How does a small helical protein grip a surface that mixes aromatic rings, polar side chains and stretches of backbone left open by glycine? Rings offer nonpolar area to cover, while polar groups give up water at a cost unless they find a new partner. This is the problem posed by a patch of strands and loops on a Ricin B lectin domain-containing protein from Peronosporaceae.

Target sequence: MKGNFQGLTIGWTDPRAIRNAGTNLLLSENNGGLYMSSKSNDWLVQEQQVWFFDSATQQVRSKSSDRCLDAYQAWDAGIVHVFRCIDNENNQKWTFEASTGKLKHAVHQGFCLDQDPAQGNKLQLYGCSPNNPNQQWNVIDPANI

The starting design, a three-helix minibinder of 63 residues: MEYSEEDVEFLKKMAKFFNEQQLRWYIADAEKYLKTNKSDPERRAFHEAMAIIFREELERRAQ

Computed backbone of the complex, before any changes:
């Protein structure tokens, strides 16, 4: 199940898991540490795998620490992290393109969330490229992992 | 440099969670940010604190 949070006029969506379609690993956050992990029966880890999308602010907020997905540089291999959620913060604006599975940075044009398994599942911005499994994401109900 | 106590505590927890490879990614990226971005004092302070704290954690592990 994929979500599109553009076009909504209300706040945060229902809880979402963000799974890399190439690796089936889940975008996860623990005390500011952004990482990729497998599905888990441990409810503490399950909370690390839960995110909220806000259509009004274009932010992606972690359940674990209430921080927003943030990318401050517009270059290949620039690290992506979580930072305190800031009103109108361009670095925290994302668009999910359901047709391609890309989580695109809304302001750093041409850059996508990228998970590189060859570099220990590094989470980075990278130039969006077609049919690239590093940049393909499933945004789904956490119950359906 | 002026860091909030909240940011310092957050960065220390993050540093203890990361493995050595992750620490090095974030240090390198923070240093590149500081060379290329001169005008956002809060972001610069955060990246400076990150580089310091993550290097201290690597040094602690090497003892």
């Amino acid at each position: 199940m994929k979500g599109n949070f553009q076009g909504l006029t209300i706040g945060w969506t229902d809880p979402r898991a963000i799974r890399n379609a190439g690796t089936n690993l889940l975008l996860s956050e623990n005390n500011g540490g952004l990482y990729m992990s497998s599905k888990s029966n441990d409810w503490l880890v399950q909370e690390q795998q839960v995110w909220f999308f806000d259509s009004a602010t274009q932010q992606v907020r972690s359940k674990s620490s209430d921080r927003c997905l943030d990318a401050y540089q517009a270059w290949d291999a620039g690290i992506v992290h979580v930072f305190r959620c800031i009103d109108n913060e361009n670095n925290q604006k994302w668009t999910f393109e359901a047709s391609t599975g890309k989580l695109k940075h809304a302001v750093h044009q041409g850059f996508c969330l990228d998970q590189d398994p060859a570099q220990g599942n590094k989470l980075q911005l990278y130039g969006c490229s077609p049919n690239n499994p590093n940049q393909q994401w499933n945004v789904i109900d956490p119950a359906n992992i | 440099m002026e860091y909030s106590e909240e940011d310092v505590e957050f960065l220390k927890k993050m540093a203890k969670f990361f493995n050595e490879q992750q620490l090095r990614w974030y240090i390198a990226d923070a240093e590149k940010y500081l060379k290329t971005n001169k005008s956002d004092p809060e972001r610069r302070a955060f990246h400076e604190a990150m580089a310091i704290i993550f290097r201290e954690e690597l040094e602690r592990r090497a003892q």

All structures and binding outcomes here are computer predictions, not measurements. Each variant is compared with the working design, the best one found up to that point.

## Variant 1: position 32

Mutating K to R at position 32 leaves predicted affinity about the same. Either side chain reaches from helix 2 to lie against target W75, and binder T36 now meets that ring too. Charge and partner are conserved, and the working design keeps K32.

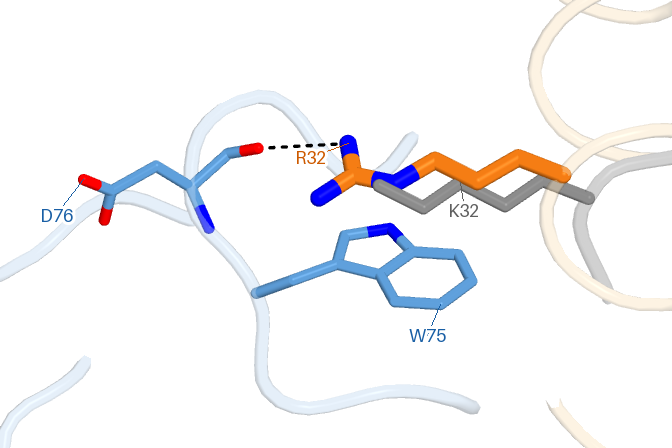
K to R at position 32, with the old side chain in gray, the new one in orange, and target W75 and D76 in blue. Throughout, dashed lines are the polar contacts of just the one model drawn; the discussion ignores those that don't recur across predictions.

## Variant 2: positions 14, 36 and 47

Together, M to A at position 14, T to I at position 36 and H to I at position 47 are predicted to boost binding. On helix 1, A14 still touches target G32 and adds a backbone-to-backbone hydrogen bond with target N31. On helix 2, I36 rests on target W75, which threonine only grazed. On helix 3, I47 stays against target Y72 without histidine's hydrogen bond. Closer backbone approach and better nonpolar coverage may both help, though this variant cannot separate them. All three mutations are carried forward.

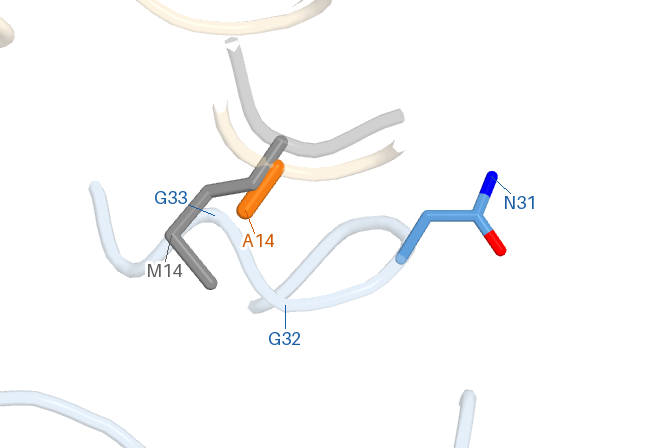
M to A at position 14, beside target N31, G32 and G33.

## Variant 3: position 47

Reverting I to H at position 47 lowers predicted affinity. The histidine lies against target H81 instead of Y72, and binder F17, W25 and Y26 each lose a packing contact. This isolates one of the previous mutations and suggests that isoleucine contributes in its own right. I47 stays.

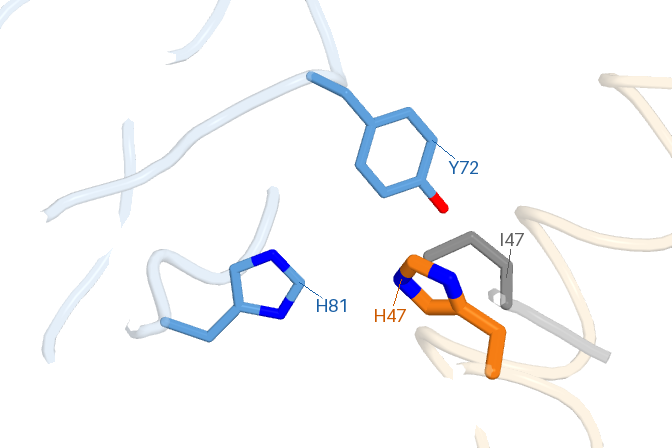
I to H at position 47, with target Y72 and H81.

## Variant 4: position 17

The mutation F to Y at position 17 is strongly disfavored by the calculation. Phenylalanine, on helix 1, covers target N30, G33 and Y35, whereas tyrosine retains only Y35. The added hydroxyl may keep the ring from settling close to the target's backbone. F17 is retained.

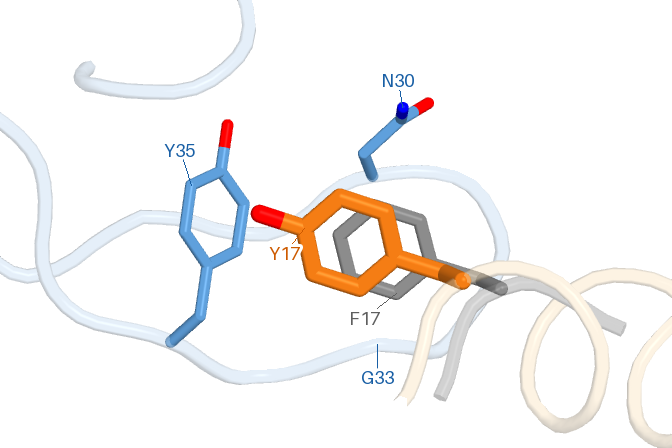
F to Y at position 17, with target N30, G33 and Y35.

## Variant 5: position 33

For Y to Q at position 33, the predicted effect is negative. This helix 2 residue still touches target Y72 and Q73 and now reaches W75, but binder D29 loses its hydrogen bond to target Q73. A flexible amide probably replaces a broad, rigid ring poorly, even with an extra neighbor. The working design keeps Y33.

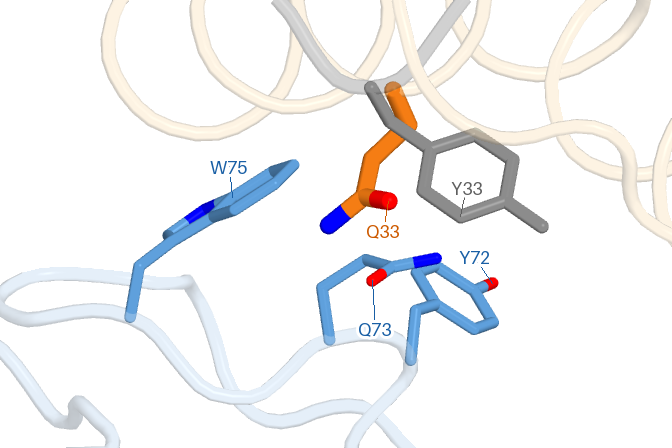
Y to Q at position 33, near target Y72, Q73 and W75.

## Variant 6: position 17

Changing F to N at position 17 is predicted to diminish binding. Ring contacts with target N30, G33 and Y35 give way to hydrogen bonds with the backbone of target N30 and N31. Such bonds compete with water and may not repay the lost packing. F17 remains.

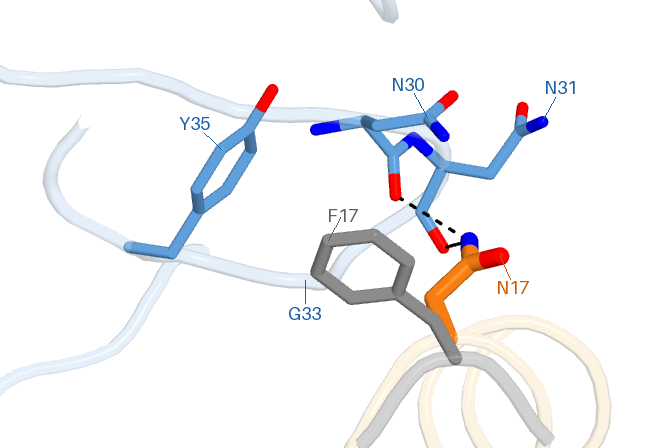
F to N at position 17, with target N30, N31, G33 and Y35.

## Variant 7: position 29

With D to I at position 29, predicted affinity is far lower. The aspartate, on helix 2, hydrogen-bonds to target Y72, Q73 and the backbone of I79, and sits against G78. With isoleucine, the binder cannot be placed reliably, so there are no new contacts to interpret. A branched side chain may be too bulky so near this target loop. The mutation is dropped.

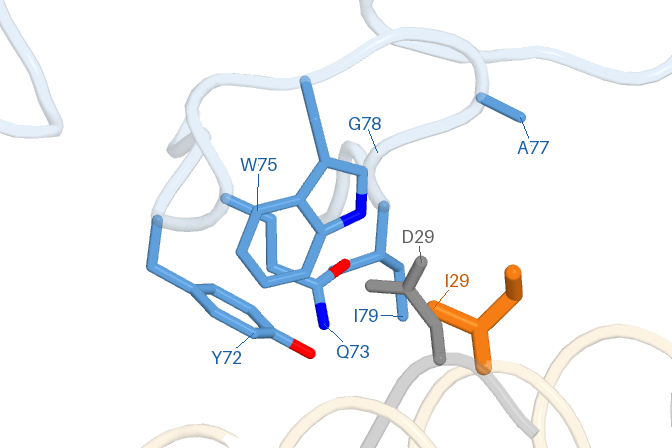
D to I at position 29, with target residues including Y72, Q73, G78 and I79.

## Variant 8: positions 32 and 50

The pairing of K to H at position 32 with M to I at position 50 is disfavored by the calculation. Binder H32 still meets target W75, and position 50, on helix 3, only brushes target Y72 either way. Binder R43 loses its packing against target Y72 and N91, but neither mutation can be singled out as the cause. Neither is kept.

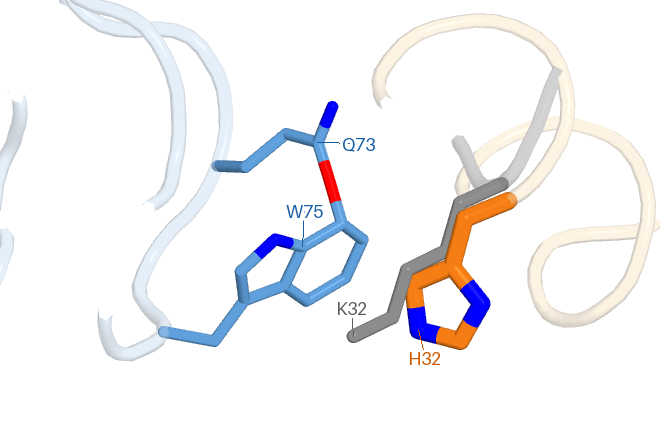
K to H at position 32, beside target Q73 and W75.

## Variant 9: positions 18 and 42

Combining F to L at position 18 with E to A at position 42 has a positive predicted effect. L18, in a binder loop, touches target G33 as phenylalanine did, while position 42, on helix 3, has no lasting partner before or after. These local contacts do not explain the gain.

Elsewhere, binder Q22 gains a hydrogen bond to the backbone of target L34, and binder D7 and M50 meet target F83 and Y72, respectively. Binder Y26 loses its bond to the backbone of target V80, and binder R43 loses some packing. The binder may be settling differently as a whole. Both mutations enter the working design.

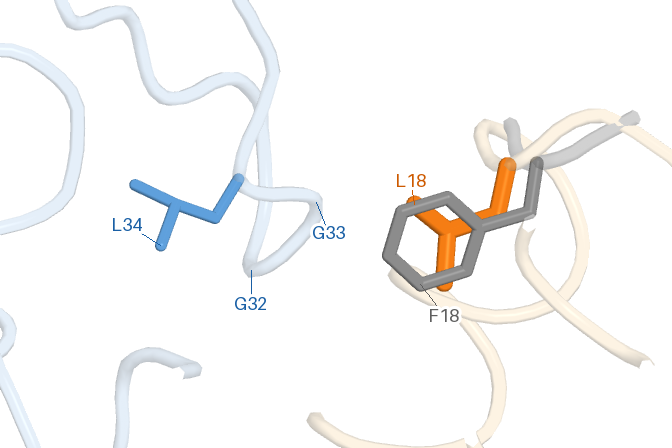
F to L at position 18, with target G32, G33 and L34.

## Variant 10: position 29

Mutating D to K at position 29 is predicted to diminish binding sharply. In the working design, aspartate hydrogen-bonds to target Y72 and W75 and lies against G78 and I79. Lysine, like isoleucine, yields no trustworthy bound structure. Charge reversal could matter, but crowding would account for both results. Lysine is not adopted.

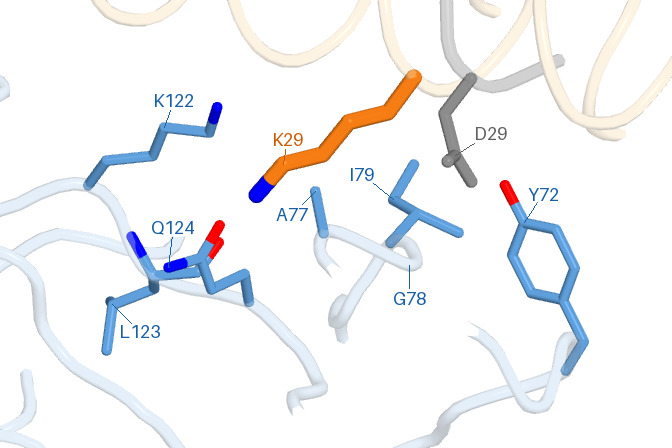
D to K at position 29, with target residues including Y72, G78, I79 and K122.

## Variant 11: position 29

With D to G at position 29, predicted affinity is higher. The aspartate contacts disappear, and the glycine backbone hydrogen-bonds to target Q73. Binder Y26 regains its bond to the backbone of target V80, while binder M50 leaves target Y72. Glycine usually costs helix stability, but here room for the target loop seems to be worth more than side-chain hydrogen bonds. G29 is carried forward.

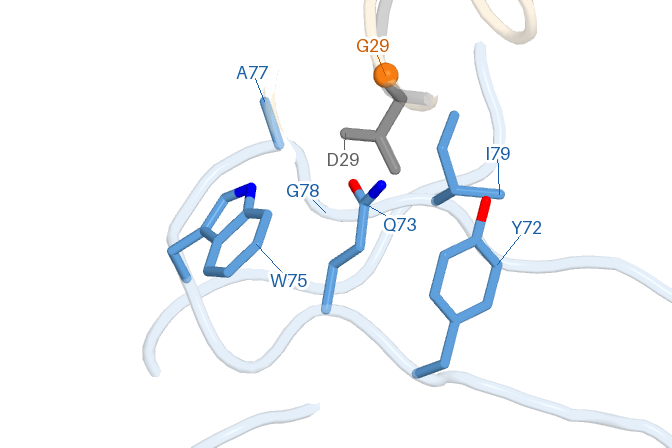
D to G at position 29, with target Y72, Q73, W75, A77, G78 and I79.

## Variant 12: position 32

The mutation K to R at position 32 is now favored by the calculation. Arginine keeps the contact with target W75 and adds a hydrogen bond to the backbone of target D76. Binder R43 returns to target Y72, although binder E2 loses its backbone bond to target R84.

Arginine's flat guanidinium group can both lie on a ring and donate hydrogen bonds. The same mutation was neutral in the starting design, so the intervening changes may have brought target D76 within reach. R32 joins the working design.

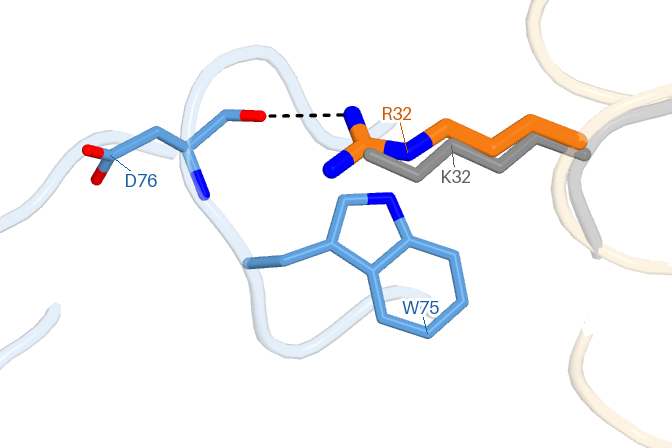
K to R at position 32, with target W75 and D76.

## Variant 13: position 47

For I to H at position 47, the predicted effect is strongly negative. Histidine keeps the contact with target Y72 and even hydrogen-bonds to it. Binder E2 and F10 gain contacts, but binder Q22 loses its bond to target L34, and binder Y26 leaves target H81. Accommodating the polar ring may disturb the fit elsewhere. I47 stays.

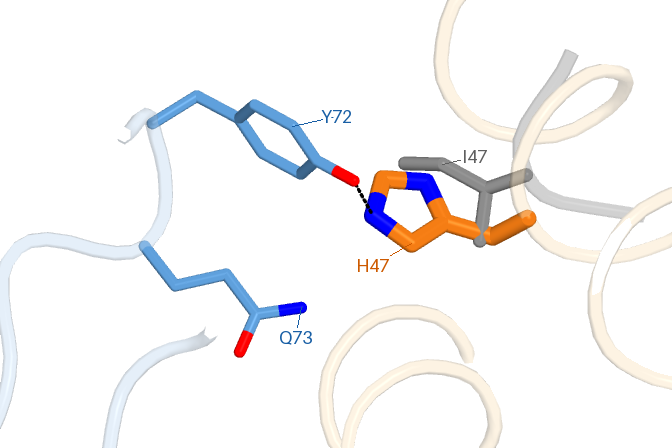
I to H at position 47, beside target Y72 and Q73.

## Variant 14: positions 47 and 52

Making I to H at position 47 along with I to V at position 52 lowers predicted affinity. Histidine again touches target Y72, now hydrogen-bonding to both Y72 and Q73, while binder K13 loses target N31. Position 52, on helix 3, makes no consistent target contact with either side chain. The penalty is milder than for histidine alone, so valine may compensate indirectly. Both mutations are set aside.

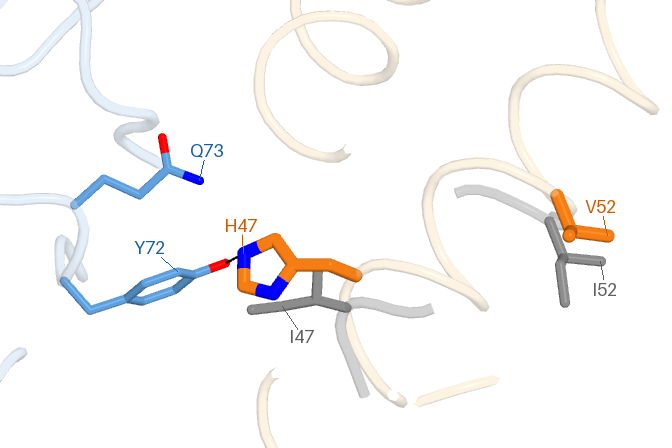
I to H at position 47 and I to V at position 52, with target Y72 and Q73.

## Variant 15: position 47

Changing I to V at position 47 is predicted to boost binding. Valine preserves the nonpolar contact with target Y72 using one carbon fewer. Farther away, binder E2 recovers its backbone bond to target R84, binder E6 forms a salt bridge with target R67, and binder F10 reaches target S65. The smaller side chain may let the binder's N-terminal region sit closer. V47 is kept.

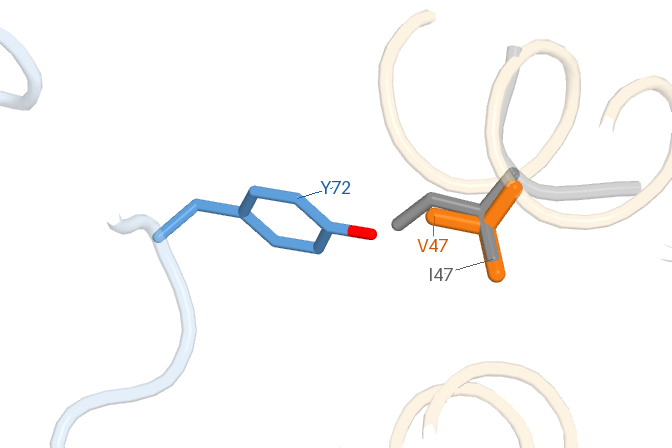
I to V at position 47, with target Y72.

## Variant 16: position 29

Restoring aspartate, G to D at position 29, makes predicted affinity much lower. The backbone bond to target Q73 survives, and aspartate adds packing against target Q73, G78 and I79 and a bond to the I79 backbone. Binder R43 also gains a salt bridge with target E89. However, binder R32 loses its bond to target D76, suggesting that positions 29 and 32 are coupled. More contacts need not mean a better fit, and G29 stays.

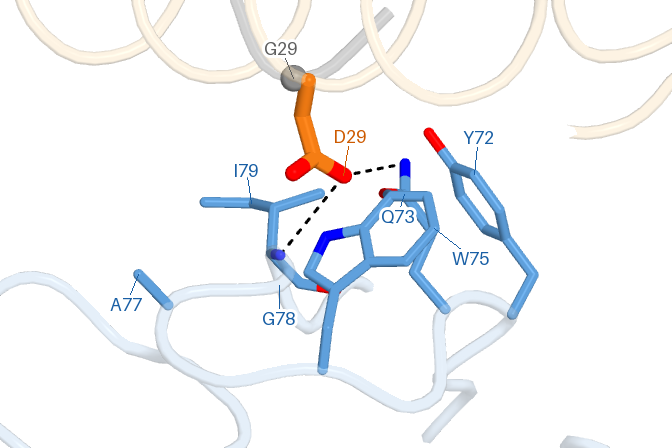
G to D at position 29, with target residues including Q73, G78 and I79.

## The resulting design

The best design overall is variant 15, with a confidently modelled interface and far higher predicted affinity than the start. It carries A14, L18, G29, R32, I36, A42 and V47.

Final sequence: MEYSEEDVEFLKKAAKFLNEQQLRWYIAGAERYLKINKSDPARRAFVEAMAIIFREELERRAQ

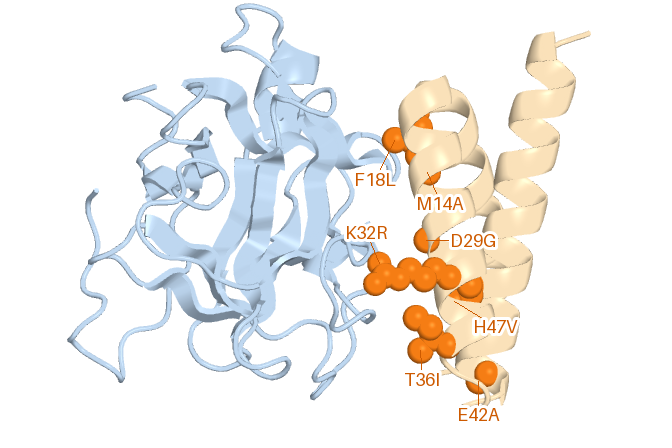
The whole final complex, with the target in pale blue, the binder in pale orange, and side chains that differ from the start as orange spheres.

## What this target asks of a binder

Around target Y72, Q73 and W75, the predictions favor a close, largely nonpolar fit. On the binder, that means glycine at 29, a small aliphatic side chain at 47, an aromatic ring at 33 and, alongside G29, arginine at 32 to reach the target's backbone. Over target N30, G33 and Y35, they favor phenylalanine at binder position 17.

Binder A14, L18, I36 and A42 arrived in groups, so their individual value is unresolved. Binder F10, W25, Y26 and F46 supply further modelled packing, and binder E6 and D7 form salt bridges, but none of these was varied.

The predictions argue against aspartate or bulkier residues at binder position 29, histidine at 47, tyrosine or asparagine at 17, and glutamine at 33. On this surface, they repeatedly favor a snug shape over an extra side-chain hydrogen bond.